# Editing a minibinder against an Arthrobacter SH3 domain-containing protein

The target is a histone acetyltransferase Rv0428c-like SH3 domain-containing protein from Arthrobacter, possibly just one domain of it.

Target sequence: MTSQSPESRLREAGTGRRAVVRYRIPGGLTDALGIITALDPDSCTLETRSGAVTIPWHLVTAGKPVPDPPARRARPGGGMLA

Starting minibinder, 68 residues: SRENEEYAGEMIELQMEFKEKHPKIYRKNRREFLSFFDGWLQGGSVDSRQDLKEFQRFQRRALRLAAQ

Two binder helices lie across the target's strands and loops. From helix 1, Ile12 and Met16 rest on target Leu33, while Glu13 and Glu20 form salt bridges with target Arg18 and Arg49. From helix 2, Trp40 and Leu41 cover target Val20, while Leu34 and Asp38 meet target Arg22.

Every structure here, like every gain, loss or lack of effect, is a computational estimate and not a measurement. Each variant is built on and compared with the parent sequence, the best design up to that point.

## The strand surface around target Asp31 and Val20

The first edit, K19R in helix 1, is favored by the calculation. Lys19 only grazes target Asp31, whereas Arg19 hydrogen bonds to target Thr30 and the Asp31 backbone. Arginine's longer reach and broad guanidinium group probably suit these acceptors. Binder Gln15 also gains a hydrogen bond to Asp31, though Ile12 and Leu34 give up some packing. K19R enters the parent sequence.

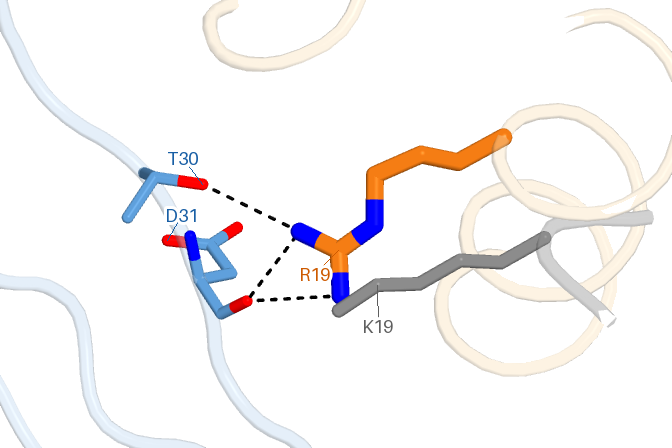
K19R beside target Thr30 and Asp31, with the old side chain gray, the new one orange and the target's residues blue. Here and below, any dashes link polar atoms that lie close in one sampled model; only those that persist from model to model count as bonds in the text.

Together, I12A, L34I and L41E are predicted to destabilize the complex greatly, and no reliable binding arrangement emerges. In the parent, binder Ile12 packs against target Val20 and Leu33, Leu34 against Arg22 and Leu29, and Leu41 against Arg22 and Ala62. Shrinking, reshaping and charging these nonpolar side chains at once may remove too much support, but no single edit can be blamed.

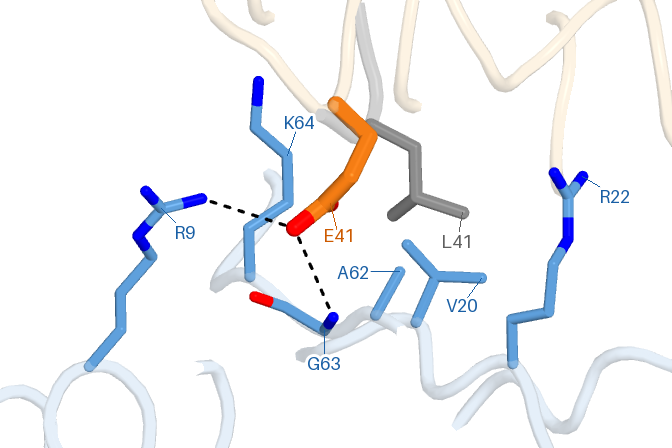
L41E among target Arg9, Val20, Arg22, Ala62, Gly63 and Lys64.

The variant carrying I12V, Q15E and F37T ranks far better. Val12 keeps isoleucine's packing on target Val20 and Leu33. Thr37 hydrogen bonds to target Arg22, which phenylalanine only brushed, so a small hydroxyl-bearing residue may suit that spot. Glu15, however, trades glutamine's hydrogen bond to target Asp31 for a close approach of like charges, which would ordinarily be a cost. The gain belongs to the set, and all three edits are carried forward.

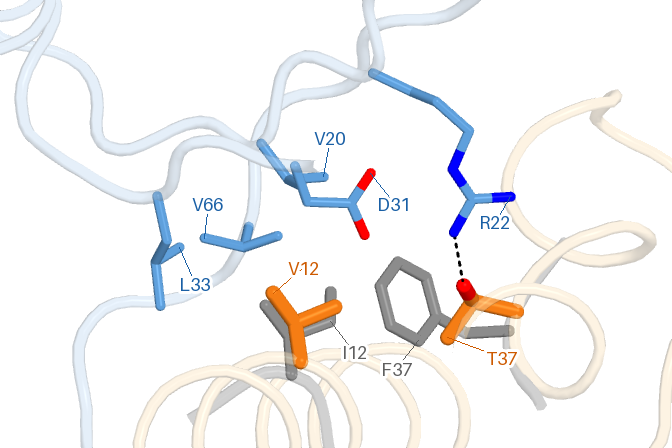
I12V and F37T with target Val20, Arg22, Asp31, Leu33 and Val66.

W40E, in helix 2, is strongly disfavored. Trp40 packs against target Val20 and Lys64 and hydrogen bonds to the Lys64 backbone. Glu40 makes only glancing contact with that lysine, the binder shifts, and binder Glu5 loses its salt bridge to Lys64. A nearby opposite charge apparently cannot replace a broad ring lying on nonpolar atoms, including the hydrocarbon stem of the lysine.

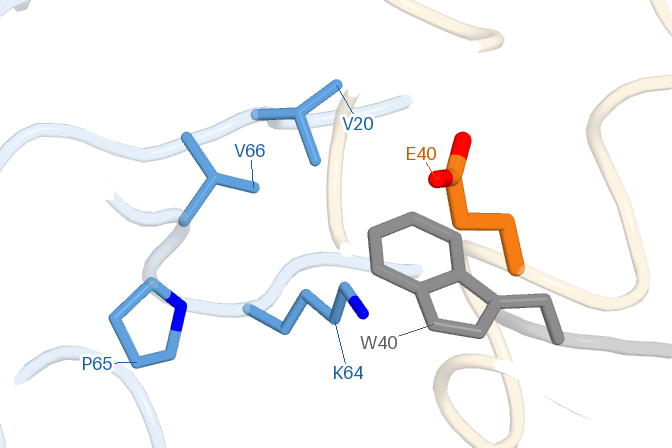
W40E next to target Val20, Lys64, Pro65 and Val66.

## The patch at target Arg22 and Leu29

Pairing R19K with L34F is computed to be unfavorable. Lys19 retains the hydrogen bonds to target Thr30 and Asp31 in this model. Phe34 spreads onto those same residues but loses leucine's backbone hydrogen bond to target Arg22. The binder moves, and packing is lost elsewhere, including that of Leu41 on target Ala62. The larger ring may unseat the helix, although undoing the earlier K19R gain could also account for the decline.

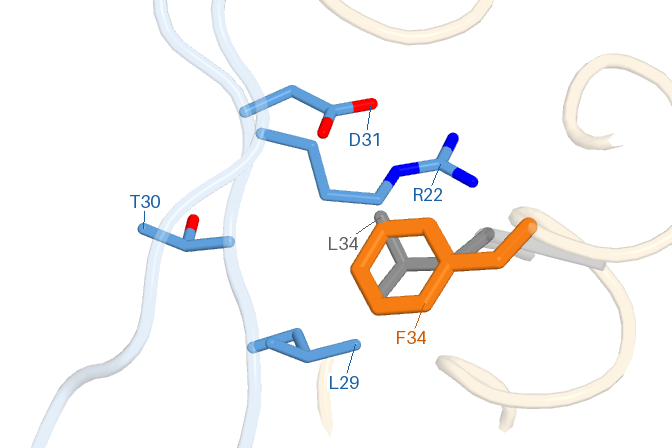
L34F with target Arg22, Leu29, Thr30 and Asp31.

A variant with Y7H and L34M ranks worse than the parent. Neither residue at binder position 7 touches the target consistently. Met34 preserves leucine's contacts and adds packing on target Thr30, yet binder Leu41 loses its hold on target Arg9 and Ala62, and Glu5 leaves target Pro67. Extra local contact may be offset by losses farther away, though an indirect effect of Y7H remains possible.

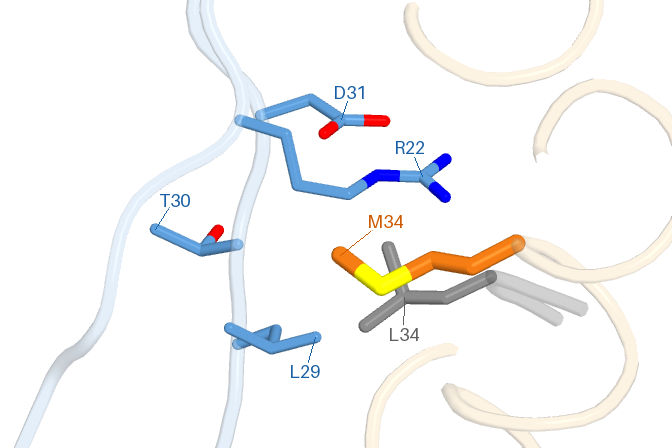
L34M beside target Arg22, Leu29, Thr30 and Asp31.

## Target Arg73, Arg22 and the neighboring strands

E10I is predicted to be harmless, with no clear benefit. Glu10 has no steady partner in the parent, and Ile10 merely skims target Arg73. This helix 1 position seems too peripheral for the choice between charged and nonpolar to matter much.

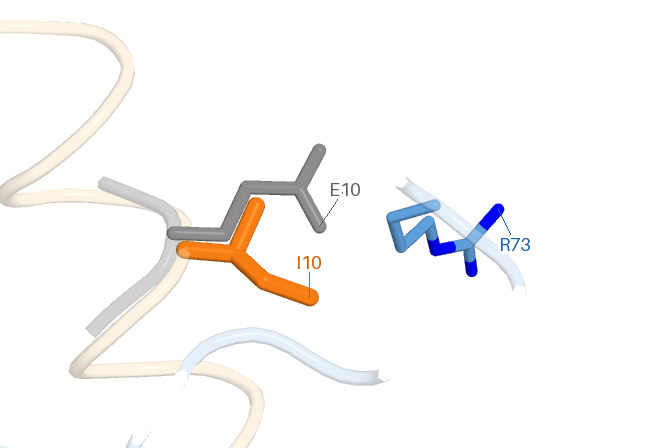
E10I near target Arg73.

With D38H, the ranking stays about the same. Asp38 forms a salt bridge with target Arg22, while His38 scarcely reaches it. That bridge thus appears dispensable, perhaps because exposed charges are already well served by water and other helix 2 residues also engage the arginine. The parent keeps its aspartate.

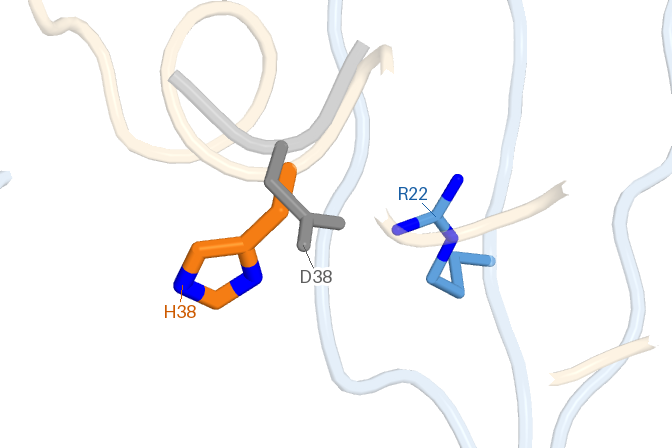
D38H beside target Arg22.

The calculation disfavors V12Y combined with D38Q. Gln38 gives up the salt bridge to target Arg22, a loss that was tolerated with histidine. Tyr12 packs on target Val20 and Leu33 just as valine does, but binder Trp40 comes off Val20, and Glu5 loses its bridge to target Lys64. Crowding by the tyrosine is a plausible cause, though the edit is not tested alone.

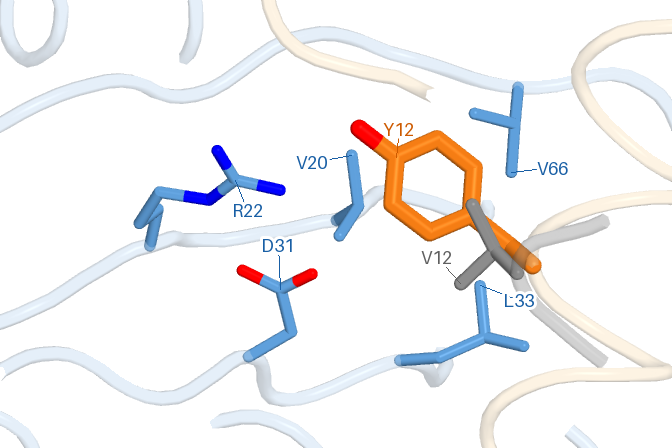
V12Y among target Val20, Arg22, Asp31, Leu33 and Val66.

Y7W, E15L and R19K together rank far worse. Trp7, like the tyrosine it replaces, has no stable target contact. Leu15 removes the like-charge pairing with target Asp31 but offers little contact in return. Lys19 still bonds to the Asp31 backbone and this time misses target Thr30. The result fits a preference for arginine at position 19, without showing how much each edit costs.

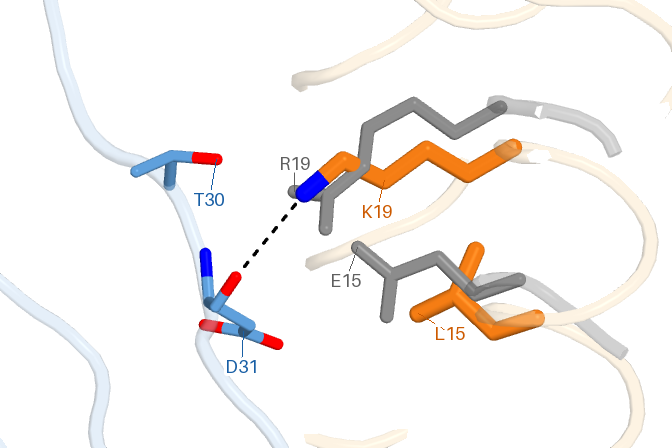
R19K and E15L with target Thr30 and Asp31.

Combining T37E with W40F is predicted to be very harmful. Glu37 loses threonine's hydrogen bond to target Arg22 and forms no salt bridge in its place. Phe40 keeps tryptophan's contacts and adds target Val66, but the binder shifts and its Arg19 lets go of target Thr30. Despite some new packing along helix 1, the altered fit seems poorer. Either edit could be responsible.

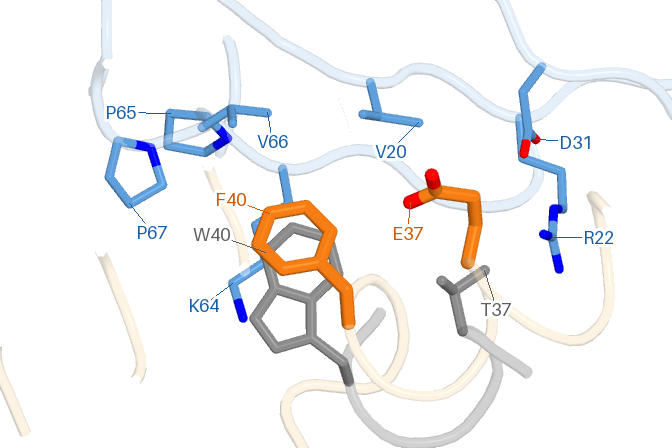
W40F and T37E with target Val20, Arg22, Asp31, Lys64, Pro65, Val66 and Pro67.

## The target's loops and central strands

The double charge reversal E6R and E10R is computed to be roughly neutral. Glu6 packs on target Pro67, whereas Arg6 only brushes Pro67 and Pro70. Position 10 has no steady contact with either side chain. This early stretch of helix 1 seems tolerant, and neither edit is retained.

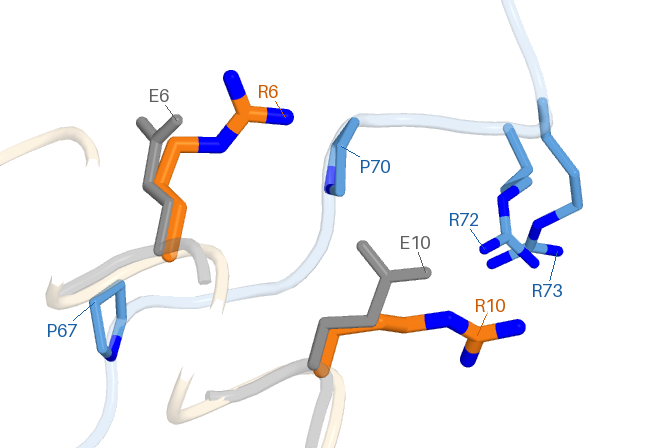
E6R and E10R near target Pro67, Pro70, Arg72 and Arg73.

E13A, L34Q and L41A are jointly computed to be highly unfavorable, leaving no dependable model of the complex. In the parent, Glu13 packs on and pairs with target Arg18, while Leu34 and Leu41 both lie against target Arg22. The alanines strip away side-chain surface, and glutamine makes a nonpolar contact polar. Both variants that replace the two leucines lose a credible fit, which suggests they matter, though each includes a further edit.

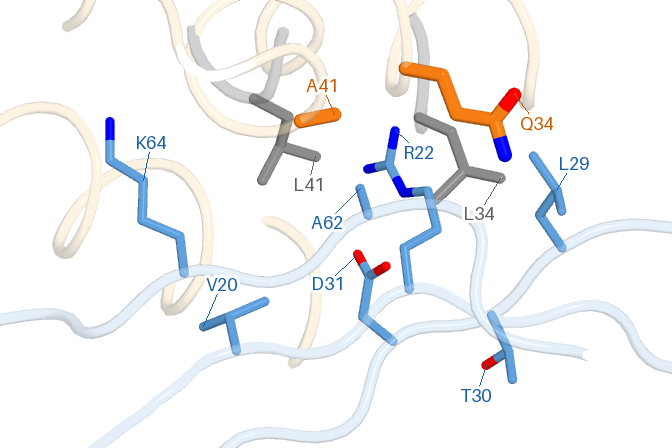
L41A and L34Q with target Val20, Arg22, Leu29, Thr30, Asp31, Ala62 and Lys64.

A variant with E20L, R30K and G43E ranks about level with the parent. Leu20 forfeits the salt bridge to target Arg49. Lys30 hydrogen bonds to target Thr30 and the Leu29 backbone and packs on Thr30, where arginine had only skimmed the region. Glu43, like glycine, hardly meets target Lys64. Gains and losses may cancel, or all may be small, and the parent is unchanged.

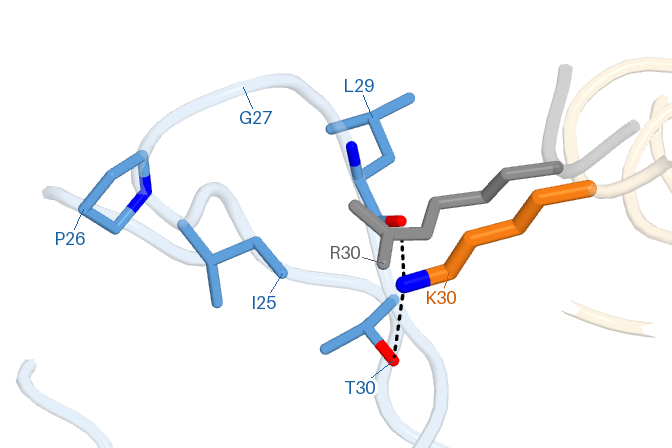
R30K beside target Ile25, Pro26, Gly27, Leu29 and Thr30.

E17V with W40E is predicted to destabilize the complex severely, and the binder finds no convincing placement. Glu17 has no regular target partner in the parent, whereas Trp40 covers target Val20 and Lys64. Because W40E alone is already very costly, losing the tryptophan is the likely main cause.

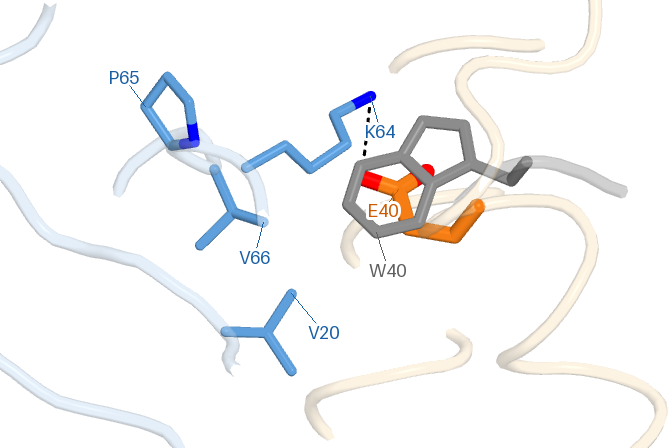
W40E with target Val20, Lys64, Pro65 and Val66.

## Target Arg18, Leu29 and Asp31

The pair E13Y and R31M is predicted to be helpful. Tyr13 exchanges glutamate's salt bridge with target Arg18 for a hydrogen bond, and bonds to the target Pro67 backbone as well. Its ring packs against target Arg18, Leu33, Val66, Asp68 and Pro69. Met31 settles on target Leu29, where arginine had no steady contact.

The binder also shifts, bringing its Leu14 onto target Arg73 and its Glu17 into a salt bridge with the same residue. Tyrosine's mix of ring and hydroxyl looks well matched to this partly nonpolar site, but its contribution cannot be separated from methionine's. Both edits join the parent sequence.

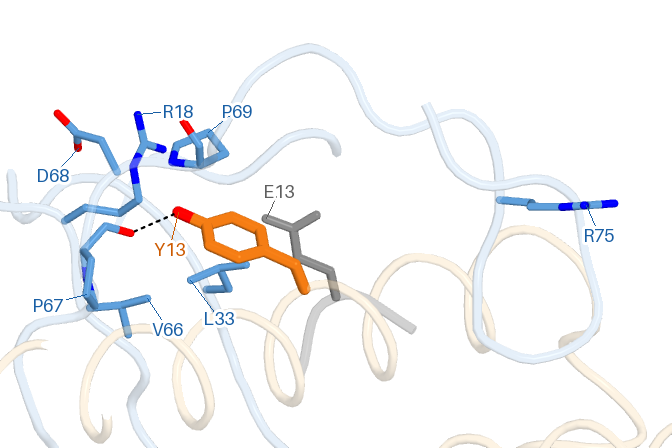
E13Y among target Arg18, Leu33, Val66, Pro67, Asp68, Pro69 and Arg75.

E15L on its own ranks worse. Leu15 relieves the like-charge approach to target Asp31 while making little contact itself, and binder Met16 gains packing on Asp31. These contacts do not explain the decline. Removing an apparent repulsion does not guarantee a better prediction, and Glu15 stays.

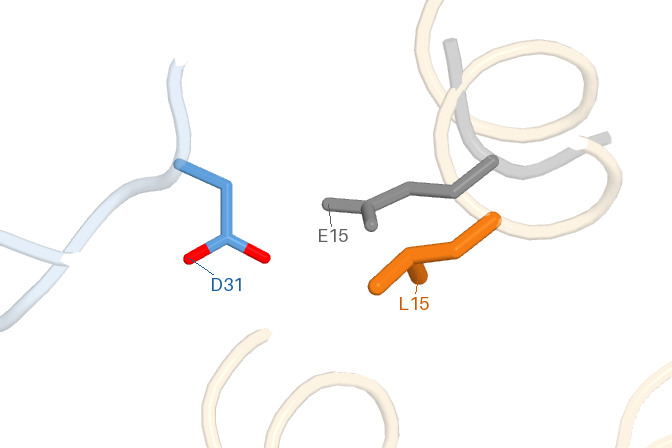
E15L next to target Asp31.

## What the predictions favor at this interface

The best design overall carries I12V, Y13 in place of Glu13 (E13Y), Q15E, K19R, R31M and F37T. It ranks far better than the start, and its interface is predicted with confidence.

Final sequence: SRENEEYAGEMVYLEMEFREKHPKIYRKNRMEFLSFTDGWLQGGSVDSRQDLKEFQRFQRRALRLAAQ

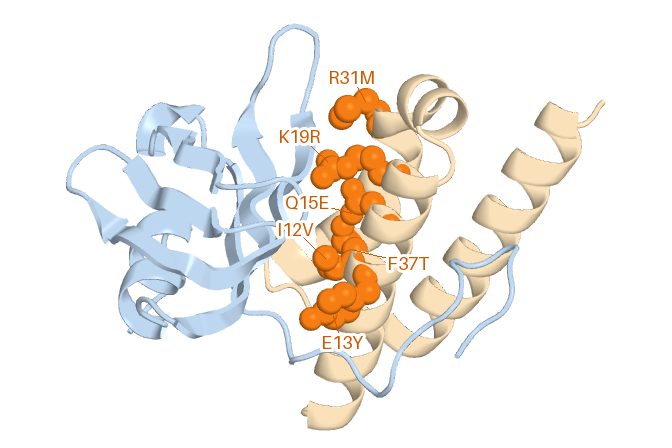
The whole final complex, with the target pale blue, the binder pale orange and side chains that differ from the start as orange spheres.

The predictions favor nonpolar cover of the target's strands, edged with well-placed hydrogen bonds. The clearest single-edit evidence supports tryptophan at binder position 40, over target Val20 and Lys64, and arginine at 19, reaching target Thr30 and Asp31. Glutamate is preferred to leucine at 15, for reasons the contacts leave open.

Grouped edits suggest the rest. Position 12 suits a compact branched side chain on target Val20 and Leu33, and position 13 a tyrosine between target Arg18 and the proline-rich loop. Around target Arg22, the calculation favors leucines at 34 and 41 and a small hydrogen-bonding threonine at 37. Methionine at 31 offers nonpolar contact with target Leu29.

Binder positions 6, 10 and 38 appear more forgiving in the backgrounds tested, although Glu10 does pair with target Arg73 in the final model. The predictions argue against glutamate at 40, against replacing both helix 2 leucines at 34 and 41, and, more tentatively, against bulky rings at 12 or 34.